# Minibinder substitutions against a bacterial DUF4399 protein

The target is a DUF4399 domain-containing protein from bacteria.

Target sequence: MKKILFPLIALGLVMPAVAEDKVPRTPSPKGAQVRIITPKNGKTVKGPVRVVFGLKGMGVCPAGLVLPDGKPKENTGHHHLLVDTEKLPSMSLPMVASDKLIHFGGGQTEHTLNLPPGKHTLQLVFADFAHIAHNPPVVSKKITITVEAKAKKK

Starting minibinder sequence: DKRIEELFERVKKGEDLEEILKELLEVASDEWREMIEAMKKLYEKEKKDDVLRAFFIYLKQTYEAEKKQ

Predicted starting complex, target first:
């Protein structure tokens, strides 16, 4: 059954199931996009890397905010920055912060990374009040940058 | 069912949200268990009560929508 599928067992030992998906997902509108405004793909950066986040077709809302009816504000979310991450995390579960996945739950739109010298990848994922990616996912292209050591030992 | 409603009441009373998450896992269906485990990990790492409280409100609304059927 559709929605119900319910819950044959909603009760005793189970939560009511959402009939369609395992986990309800916050929708994203057509044309929603995130991108890394700076640095550009392929750029060599000396010292700390300032990453500026772009957004099109959606608005920024801090984590943890829902409307009185329990639903997120339509077409909003906040950025998440993936650093040196080969595979995207699950798009249907809350993303857990780590040294490679940074939450911007206050609605911040830029961040400065201190990365060791070498090649690094950066990618953005937009997500809802609970740090769950929207459906369809709003994910940037992955970029590769090269970080040089700060000037000089000479 | 009543057990789930009691958990939501404990959230409103300001009880320990982490303990409520543990109890929720005891009754969660397979469909929801992965999500609740991920939320538990997130809370352990960040300790953001407002995010977890919003998550519980969301669950409650989903549960109540099912009851209307």
């Amino acid at each position: 059954m559709k929605k119900i599928l319910f819950p044959l067992i909603a009760l005793g030992l189970v939560m009511p199931a959402v009939a369609e998906d395992k986990v309800p997902r916050t929708p994203s509108p057509k044309g929603a996009q995130v991108r890394i405004i700076t640095p550009k793909n392929g750029k060599t950066v000396k010292g700390p890397v300032r990453v500026v986040f772009g957004l099109k077709g959606m608005g920024v809302c801090p984590a943890g905010l829902v409307l009185p009816d329990g639903k997120p504000k339509e077409n909003t979310g906040h950025h998440h920055l993936l650093v040196d991450t080969e595979k995207l995390p699950s798009m249907s579960l809350p993303m857990v912060a780590s040294d490679k996945l940074i939450h911007f739950g206050g609605g911040q739109t830029e961040h400065t990374l201190n990365l060791p010298p070498g090649k690094h990848t950066l990618q953005l994922v937009f997500a809802d009040f609970a740090h769950i990616a929207h459906n369809p996912p709003v994910v940037s292209k992955k970029i590769t940058i090269t970080v040089e050591a700060k000037a000089k030992k000479k | 069912d009543k057990r789930i409603e009691e958990l939501f009441e404990r959230v409103k009373k300001g009880e320990d949200l982490e303990e409520i998450l543990k109890e929720l896992l005891e009754v969660a269906s397979d469909e929801w268990r992965e999500m609740i485990e991920a939320m538990k990990k997130l809370y352990e790492k960040e300790k953001k009560d407002d995010v977890l409280r919003a998550f519980f409100i969301y669950l409650k609304q989903t549960y109540e929508a099912e009851k209307k059927q």

All structures and effects on binding are computed with a model rather than measured.

## 1. Thr62Ala

Thr62Ala, in binder helix 4, leaves computed binding about the same. The threonine only grazes target Val18 and Pro24, while the alanine rests against Pro24. The pose shifts, separating binder Glu31 from target Lys22 and binder Trp32 from target Val18. The threonine hydroxyl appears dispensable, and the starting design remains the incumbent, the best design so far.

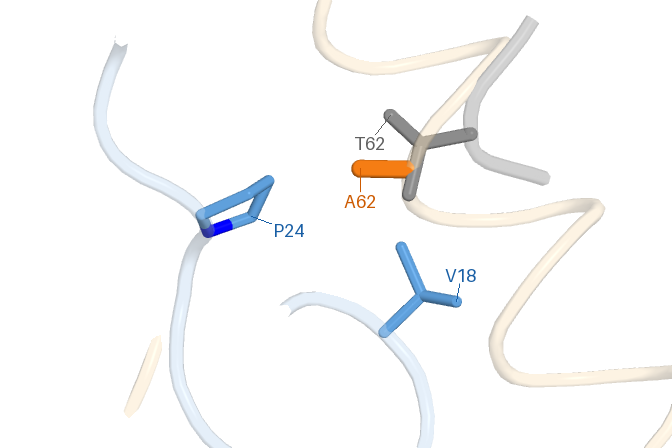
Thr62Ala beside target Val18 and Pro24, with the old side chain in gray, the new one in orange and target residues in blue. Dashes in these pictures mark polar contacts in a single prediction; the text counts only contacts that most of the models share.

## 2. Ala54Asp

With Ala54Asp in helix 4, the variant underperforms in silico. The alanine nestles against target Gly64, Val66 and Phe129, whereas the aspartate variant cannot be placed reliably. A larger, charged side chain probably fits this mostly nonpolar spot poorly, since burying a carboxylate strips away its water.

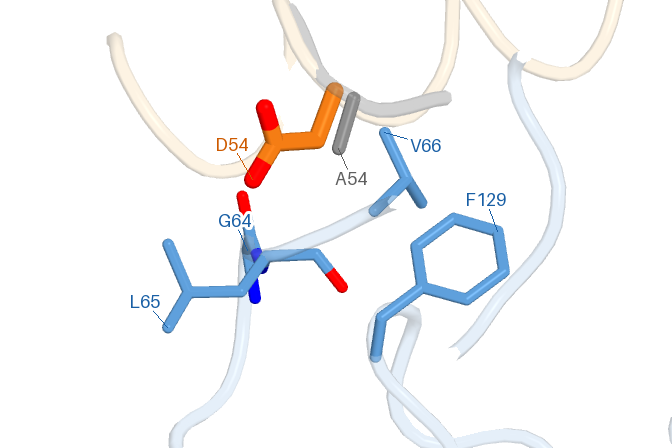
Ala54Asp laid onto the earlier design's pose, near target Gly64, Leu65, Val66 and Phe129.

## 3. Ala28Val and Leu42Trp

The variant carrying Ala28Val and Leu42Trp comes out behind in the prediction. Binder Ala28 lies in a loop without a lasting target contact, while Leu42, in helix 3, touches target Val96 and His131. The new pose is uncertain. Crowding by the bulky indole is plausible, but the two substitutions are not tested apart.

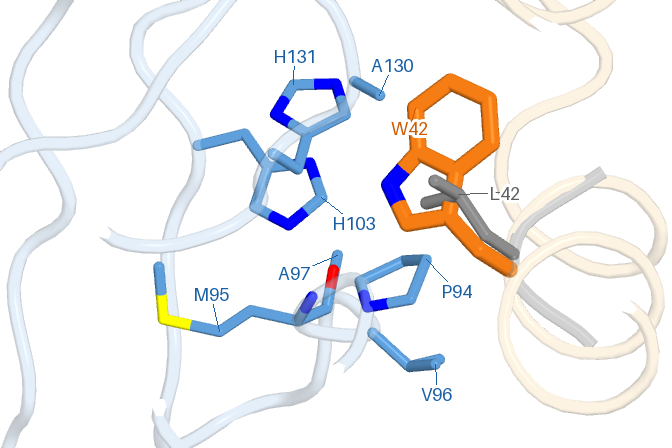
Leu42Trp overlaid on the earlier pose, with target Met95, Val96, Ala97 and His131.

## 4. Val51Ala

Computed binding goes down with Val51Ala. In the incumbent, this helix 4 valine lies against target Ala63 and Gly64, and without it the model finds no dependable arrangement. These target residues offer little side chain of their own, so the binder may need valine's two extra carbons to close the gap.

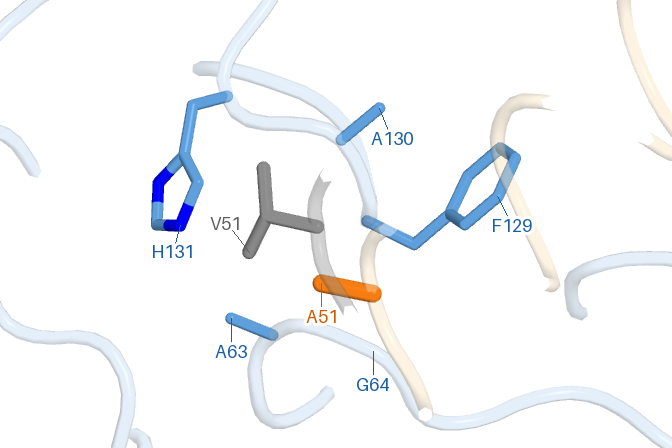
Val51Ala with target Ala63, Gly64 and Phe129 through His131.

## 5. Val27Asn and Tyr58Leu

Val27Asn and Tyr58Leu together make the design less likely to bind, by the model. Binder Val27, in helix 2, has no regular partner on the target. Tyr58, in helix 4, hydrogen-bonds to the backbone of target Pro24 and leans on Phe129. Leucine has neither the hydroxyl nor the reach of tyrosine, but with an unresolved pose and a second substitution, the cause stays open.

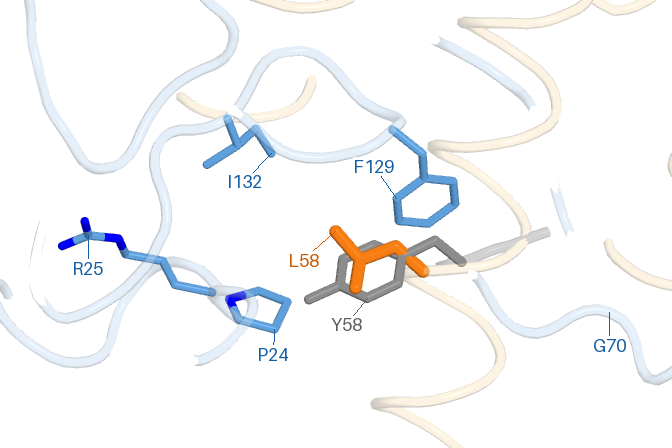
Tyr58Leu among target Pro24, Arg25, Gly70, Phe129 and Ile132.

## 6. Leu24Tyr

Leu24Tyr, in binder helix 2, underperforms the incumbent in silico. The leucine makes no consistent contact with the target and the variant has no trustworthy pose, so contacts do not explain the loss. The larger ring might disturb the packing of the binder's own helices.

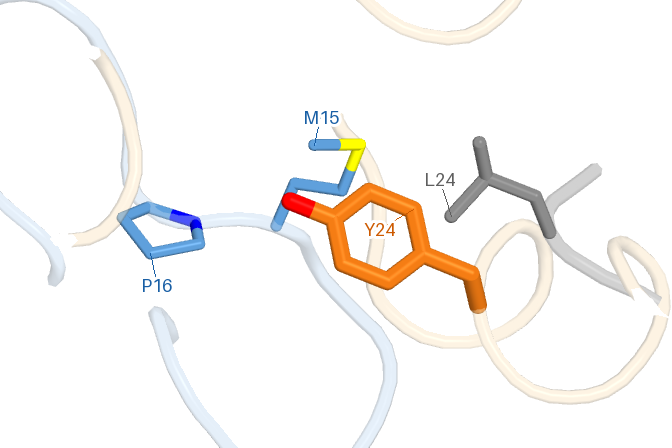
Leu24Tyr superimposed on the earlier pose, with target Met15 and Pro16.

## 7. Asp1Asn and Ile57Asn

Asp1Asn with Ile57Asn comes out level in the prediction. The binder's first residue does not engage the target in either form. Ile57, in helix 4, brushes target Val66 and Gly70, and asparagine gives up even that. In a shifted pose, binder Lys45 gains a hydrogen bond to the backbone of target Ala97 while binder Trp32 loses target Val18, changes that may offset each other. The starting design is still the incumbent.

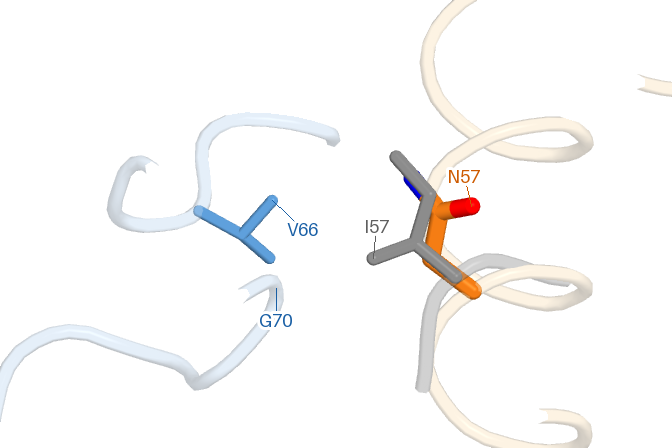
Ile57Asn next to target Val66 and Gly70.

## 8. Lys48Asp and Glu66Arg

The variant carrying Lys48Asp and Glu66Arg outperforms the incumbent in silico. Binder position 48, in a loop, has no stable target contact before or after. In helix 4, Glu66 sits against target Pro16, whereas Arg66 only skims Pro24. The pose moves, bringing binder Val51 onto target His131 and taking binder Trp32 off target Val18.

Arginine may suit the acidic stretch around target Glu20 and Asp21 better than glutamate does, although neither substitution can be credited alone. Both carry forward in the new incumbent.

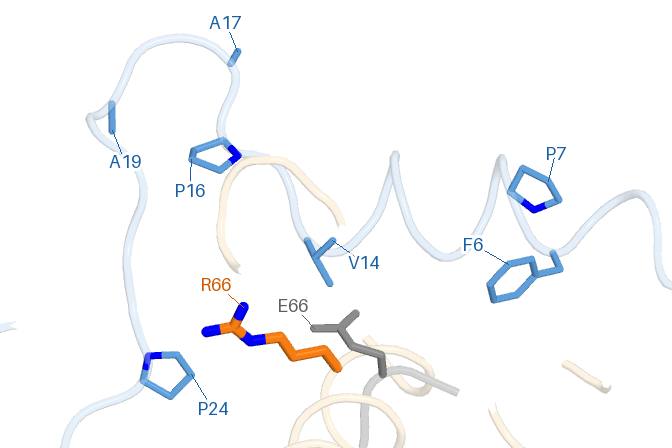
Glu66Arg with target residues including Val14, Pro16, Ala19 and Pro24.

## 9. Val51Lys and Ile57Asn

With Val51Lys and Ile57Asn, computed binding goes down sharply. In the incumbent, Val51 meets target Ala63, Gly64 and His131, and Ile57 meets Gly70. The variant cannot be positioned with confidence. Ile57Asn is tolerated in variant 7, which points to the long, charged lysine in a snug site as the likelier problem, though that comparison involves a different background.

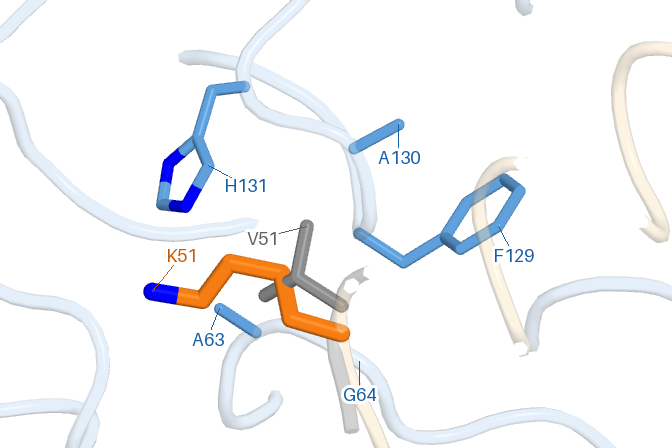
Val51Lys near target Ala63, Gly64, Phe129, Ala130 and His131.

## 10. Lys45Trp and Arg66Leu

Combining Lys45Trp and Arg66Leu puts the design behind in the prediction. Binder Lys45, in helix 3, lies along target Val96, and Arg66 is in marginal contact with target Pro24. No reliable pose emerges for the variant. Both substitutions trade a flexible, positive side chain for a hydrophobic one, and either could account for the drop.

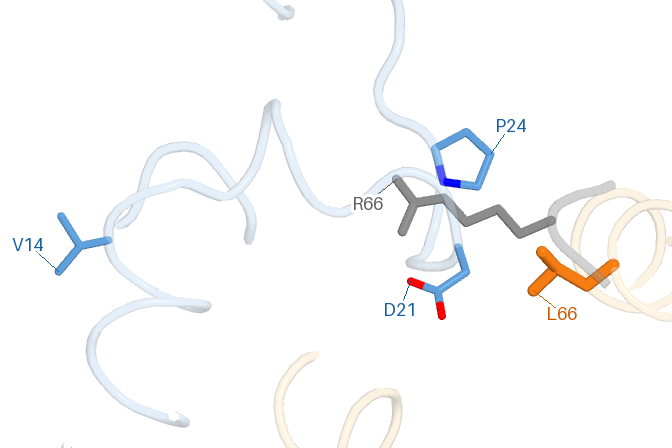
Arg66Leu alongside target Val14, Asp21 and Pro24.

## 11. Lys45Arg

Lys45Arg makes no clear difference to computed binding. Lysine's contact with target Val96 gives way to a hydrogen bond from arginine to the backbone of Ala97, and binder Tyr58 loses its packing against target Pro24. Either long, basic side chain seems acceptable here. The incumbent keeps lysine.

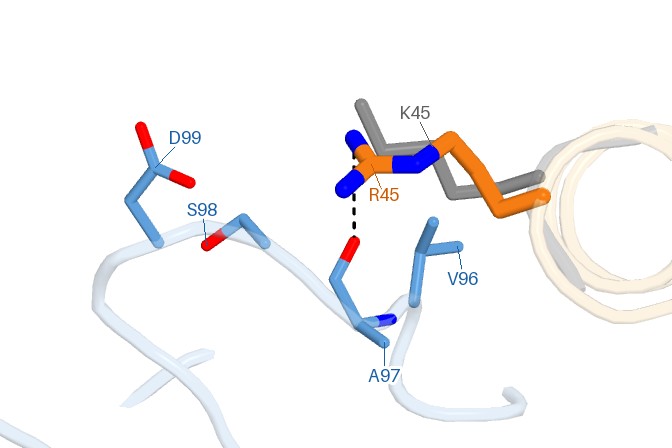
Lys45Arg with target Val96, Ala97, Ser98 and Asp99.

## 12. Asp30Glu

The Asp30Glu variant roughly matches the incumbent in silico. Neither acid forms a persistent target contact from this helix 3 position, so an extra methylene with the same charge presumably has little to act on. The substitution is not kept.

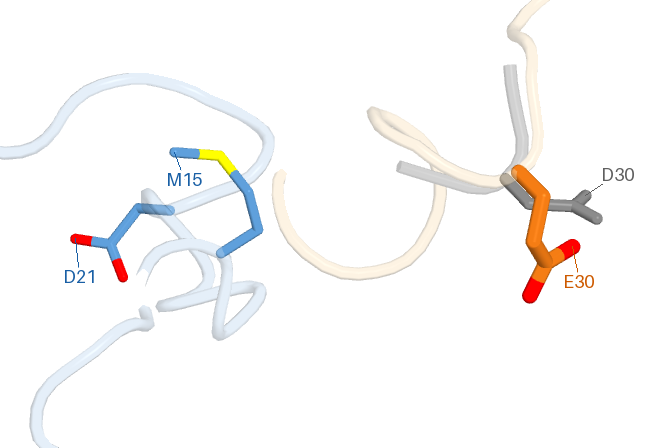
Asp30Glu shown with target Met15 and Asp21.

## 13. Lys2Ala and Phe55Leu

By the model, a design with Lys2Ala and Phe55Leu is about as likely to bind as the incumbent. Binder position 2, in helix 1, stays out of the interface. In helix 4, Phe55 makes only glancing contact with target Phe129 and Ala130, while leucine settles against Pro94, Ala130 and Ile132.

As the pose shifts, binder Met35 trades target Ile132 for Leu93, and binder Lys41 and Asp50 pick up target Val96 and Gly64, respectively. Binder Glu31 and Met39 let go of target Lys22 and Pro94. The packing looks redistributed with no net benefit, and neither substitution carries forward.

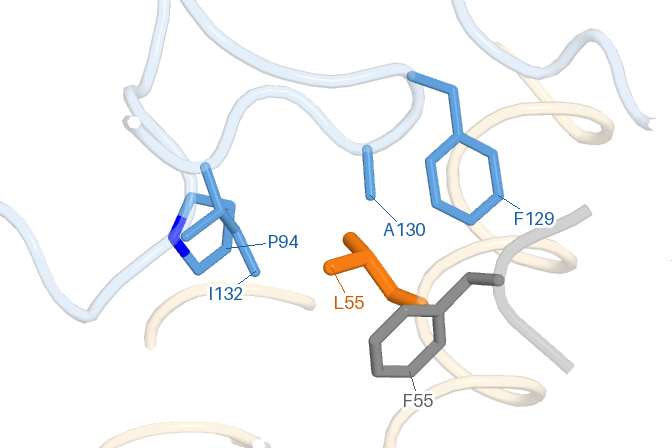
Phe55Leu among target Pro94, Phe129, Ala130 and Ile132.

## 14. Tyr58Met

Tyr58Met comes out ahead in the prediction. In the incumbent's pose, the tyrosine contacts target Pro24, Pro72 and Phe129. Methionine keeps Phe129 and exchanges the prolines for Val23. Its flexible, unbranched, nonpolar chain may fit between the valine and the aromatic ring better than a rigid phenol does. Shape could also explain why branched leucine brings no such gain in variant 5, although that substitution is not tested alone. Met58 joins the incumbent.

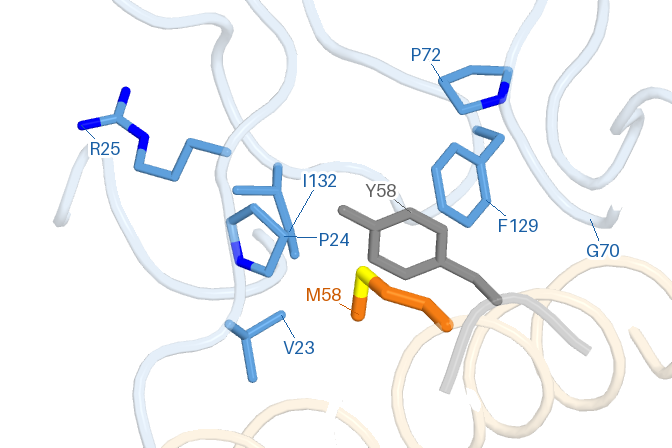
Tyr58Met with target residues including Val23, Pro24, Pro72 and Phe129.

## 15. Met58Gln

At the same position, Met58Gln underperforms in silico. Glutamine reaches target Val23 and Phe129 just as methionine does. Elsewhere, binder Val51 gains target Ala130 and binder Ala54 loses target Val66. Because the two side chains are similar in length and share partners, polarity is the likely difference: an amide is costly to remove from water and finds no hydrogen-bond partner in these nonpolar side chains. Methionine stays.

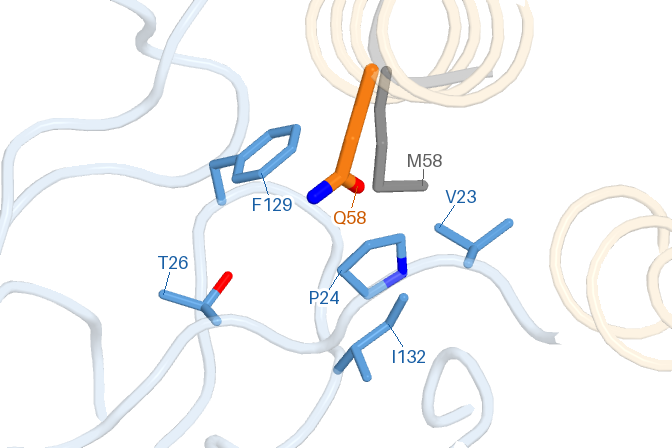
Met58Gln beside target Val23, Pro24, Thr26, Phe129 and Ile132.

## 16. Thr62Trp

Thr62Trp lowers computed binding. Threonine touches target Pro24, and tryptophan spreads across Lys22, Val23 and Pro24. Meanwhile, binder Glu31 parts from target Asp21, ending both a packing contact and a close approach of like charges, and binder Ala54 loses target Val66. Given that alanine is tolerated in variant 1, the indole's bulk may unsettle the fit elsewhere even as it covers more of the target. The incumbent retains threonine.

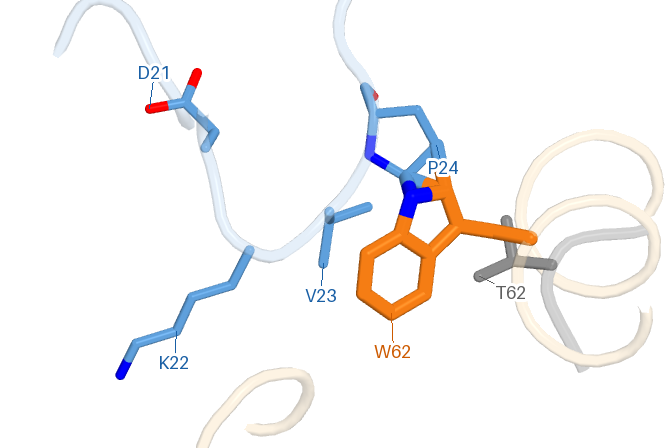
Thr62Trp against target Asp21, Lys22, Val23 and Pro24.

## 17. Leu42Asn

With Leu42Asn in helix 3, computed binding goes up by a large margin. Leucine rests on target Val96 and His131, whereas asparagine hydrogen-bonds to the backbone of Met95 and Ala97. Binder Met39 gains target Ala130 and binder Lys45 gains target Ala97, while binder Val51 loses target His131.

The asparagine amide can both donate and accept hydrogen bonds, so it probably satisfies backbone groups on this target loop that leucine can only cover. That reading also fits variant 3, where a bulky tryptophan occupies this position. Asn42 is kept.

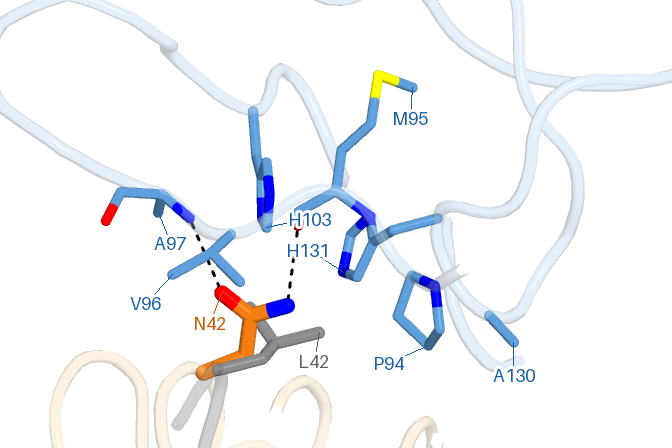
Leu42Asn with target residues including Met95, Val96, Ala97 and His131.

## The resulting design

Variant 17 is the best design overall. It carries Leu42Asn, Lys48Asp, Tyr58Met and Glu66Arg, far outperforms the starting design in silico, and has a confidently predicted interface.

Final sequence: DKRIEELFERVKKGEDLEEILKELLEVASDEWREMIEAMKKNYEKEKDDDVLRAFFIMLKQTYEARKKQ

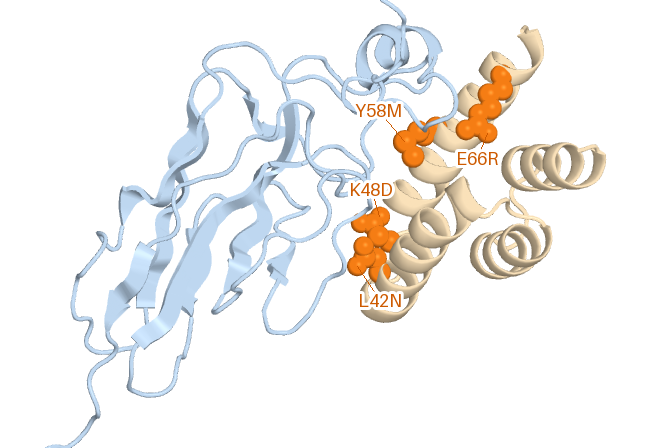
The whole final complex, with the target in pale blue, the binder in pale orange and side chains that differ from the start as orange spheres.

## What this target wants from a binder

The predictions favor an interface carried by binder helices 3 and 4, lying mostly against target loops. On helix 3, the strongest preference is for asparagine at position 42, hydrogen-bonded to the backbone of target Met95 and Ala97. Nearby, binder Met35, Ala38 and Met39 provide nonpolar cover for target Pro94, and binder Glu46 hydrogen-bonds to target His103, although these residues are never varied. Binder position 45 accepts lysine or arginine.

On helix 4, the model favors nonpolar side chains of matched size: valine at 51 against target Ala63 and Gly64, alanine at 54 against Gly64, Val66 and Phe129, and methionine at 58 against Val23 and Phe129. A small residue suffices at 62. Binder Arg66 ends up hydrogen-bonded to the backbone of target Asp21, but its predicted benefit is seen only together with Asp48.

The predictions argue against aspartate at binder position 54, alanine at 51, glutamine at 58, tryptophan at 62 and tyrosine at 24. Paired substitutions also cast doubt on lysine at 51 and tryptophan at 42. Overall, they favor a compact polar group where the target offers its backbone, and nonpolar side chains that fill its hydrophobic patches without crowding them.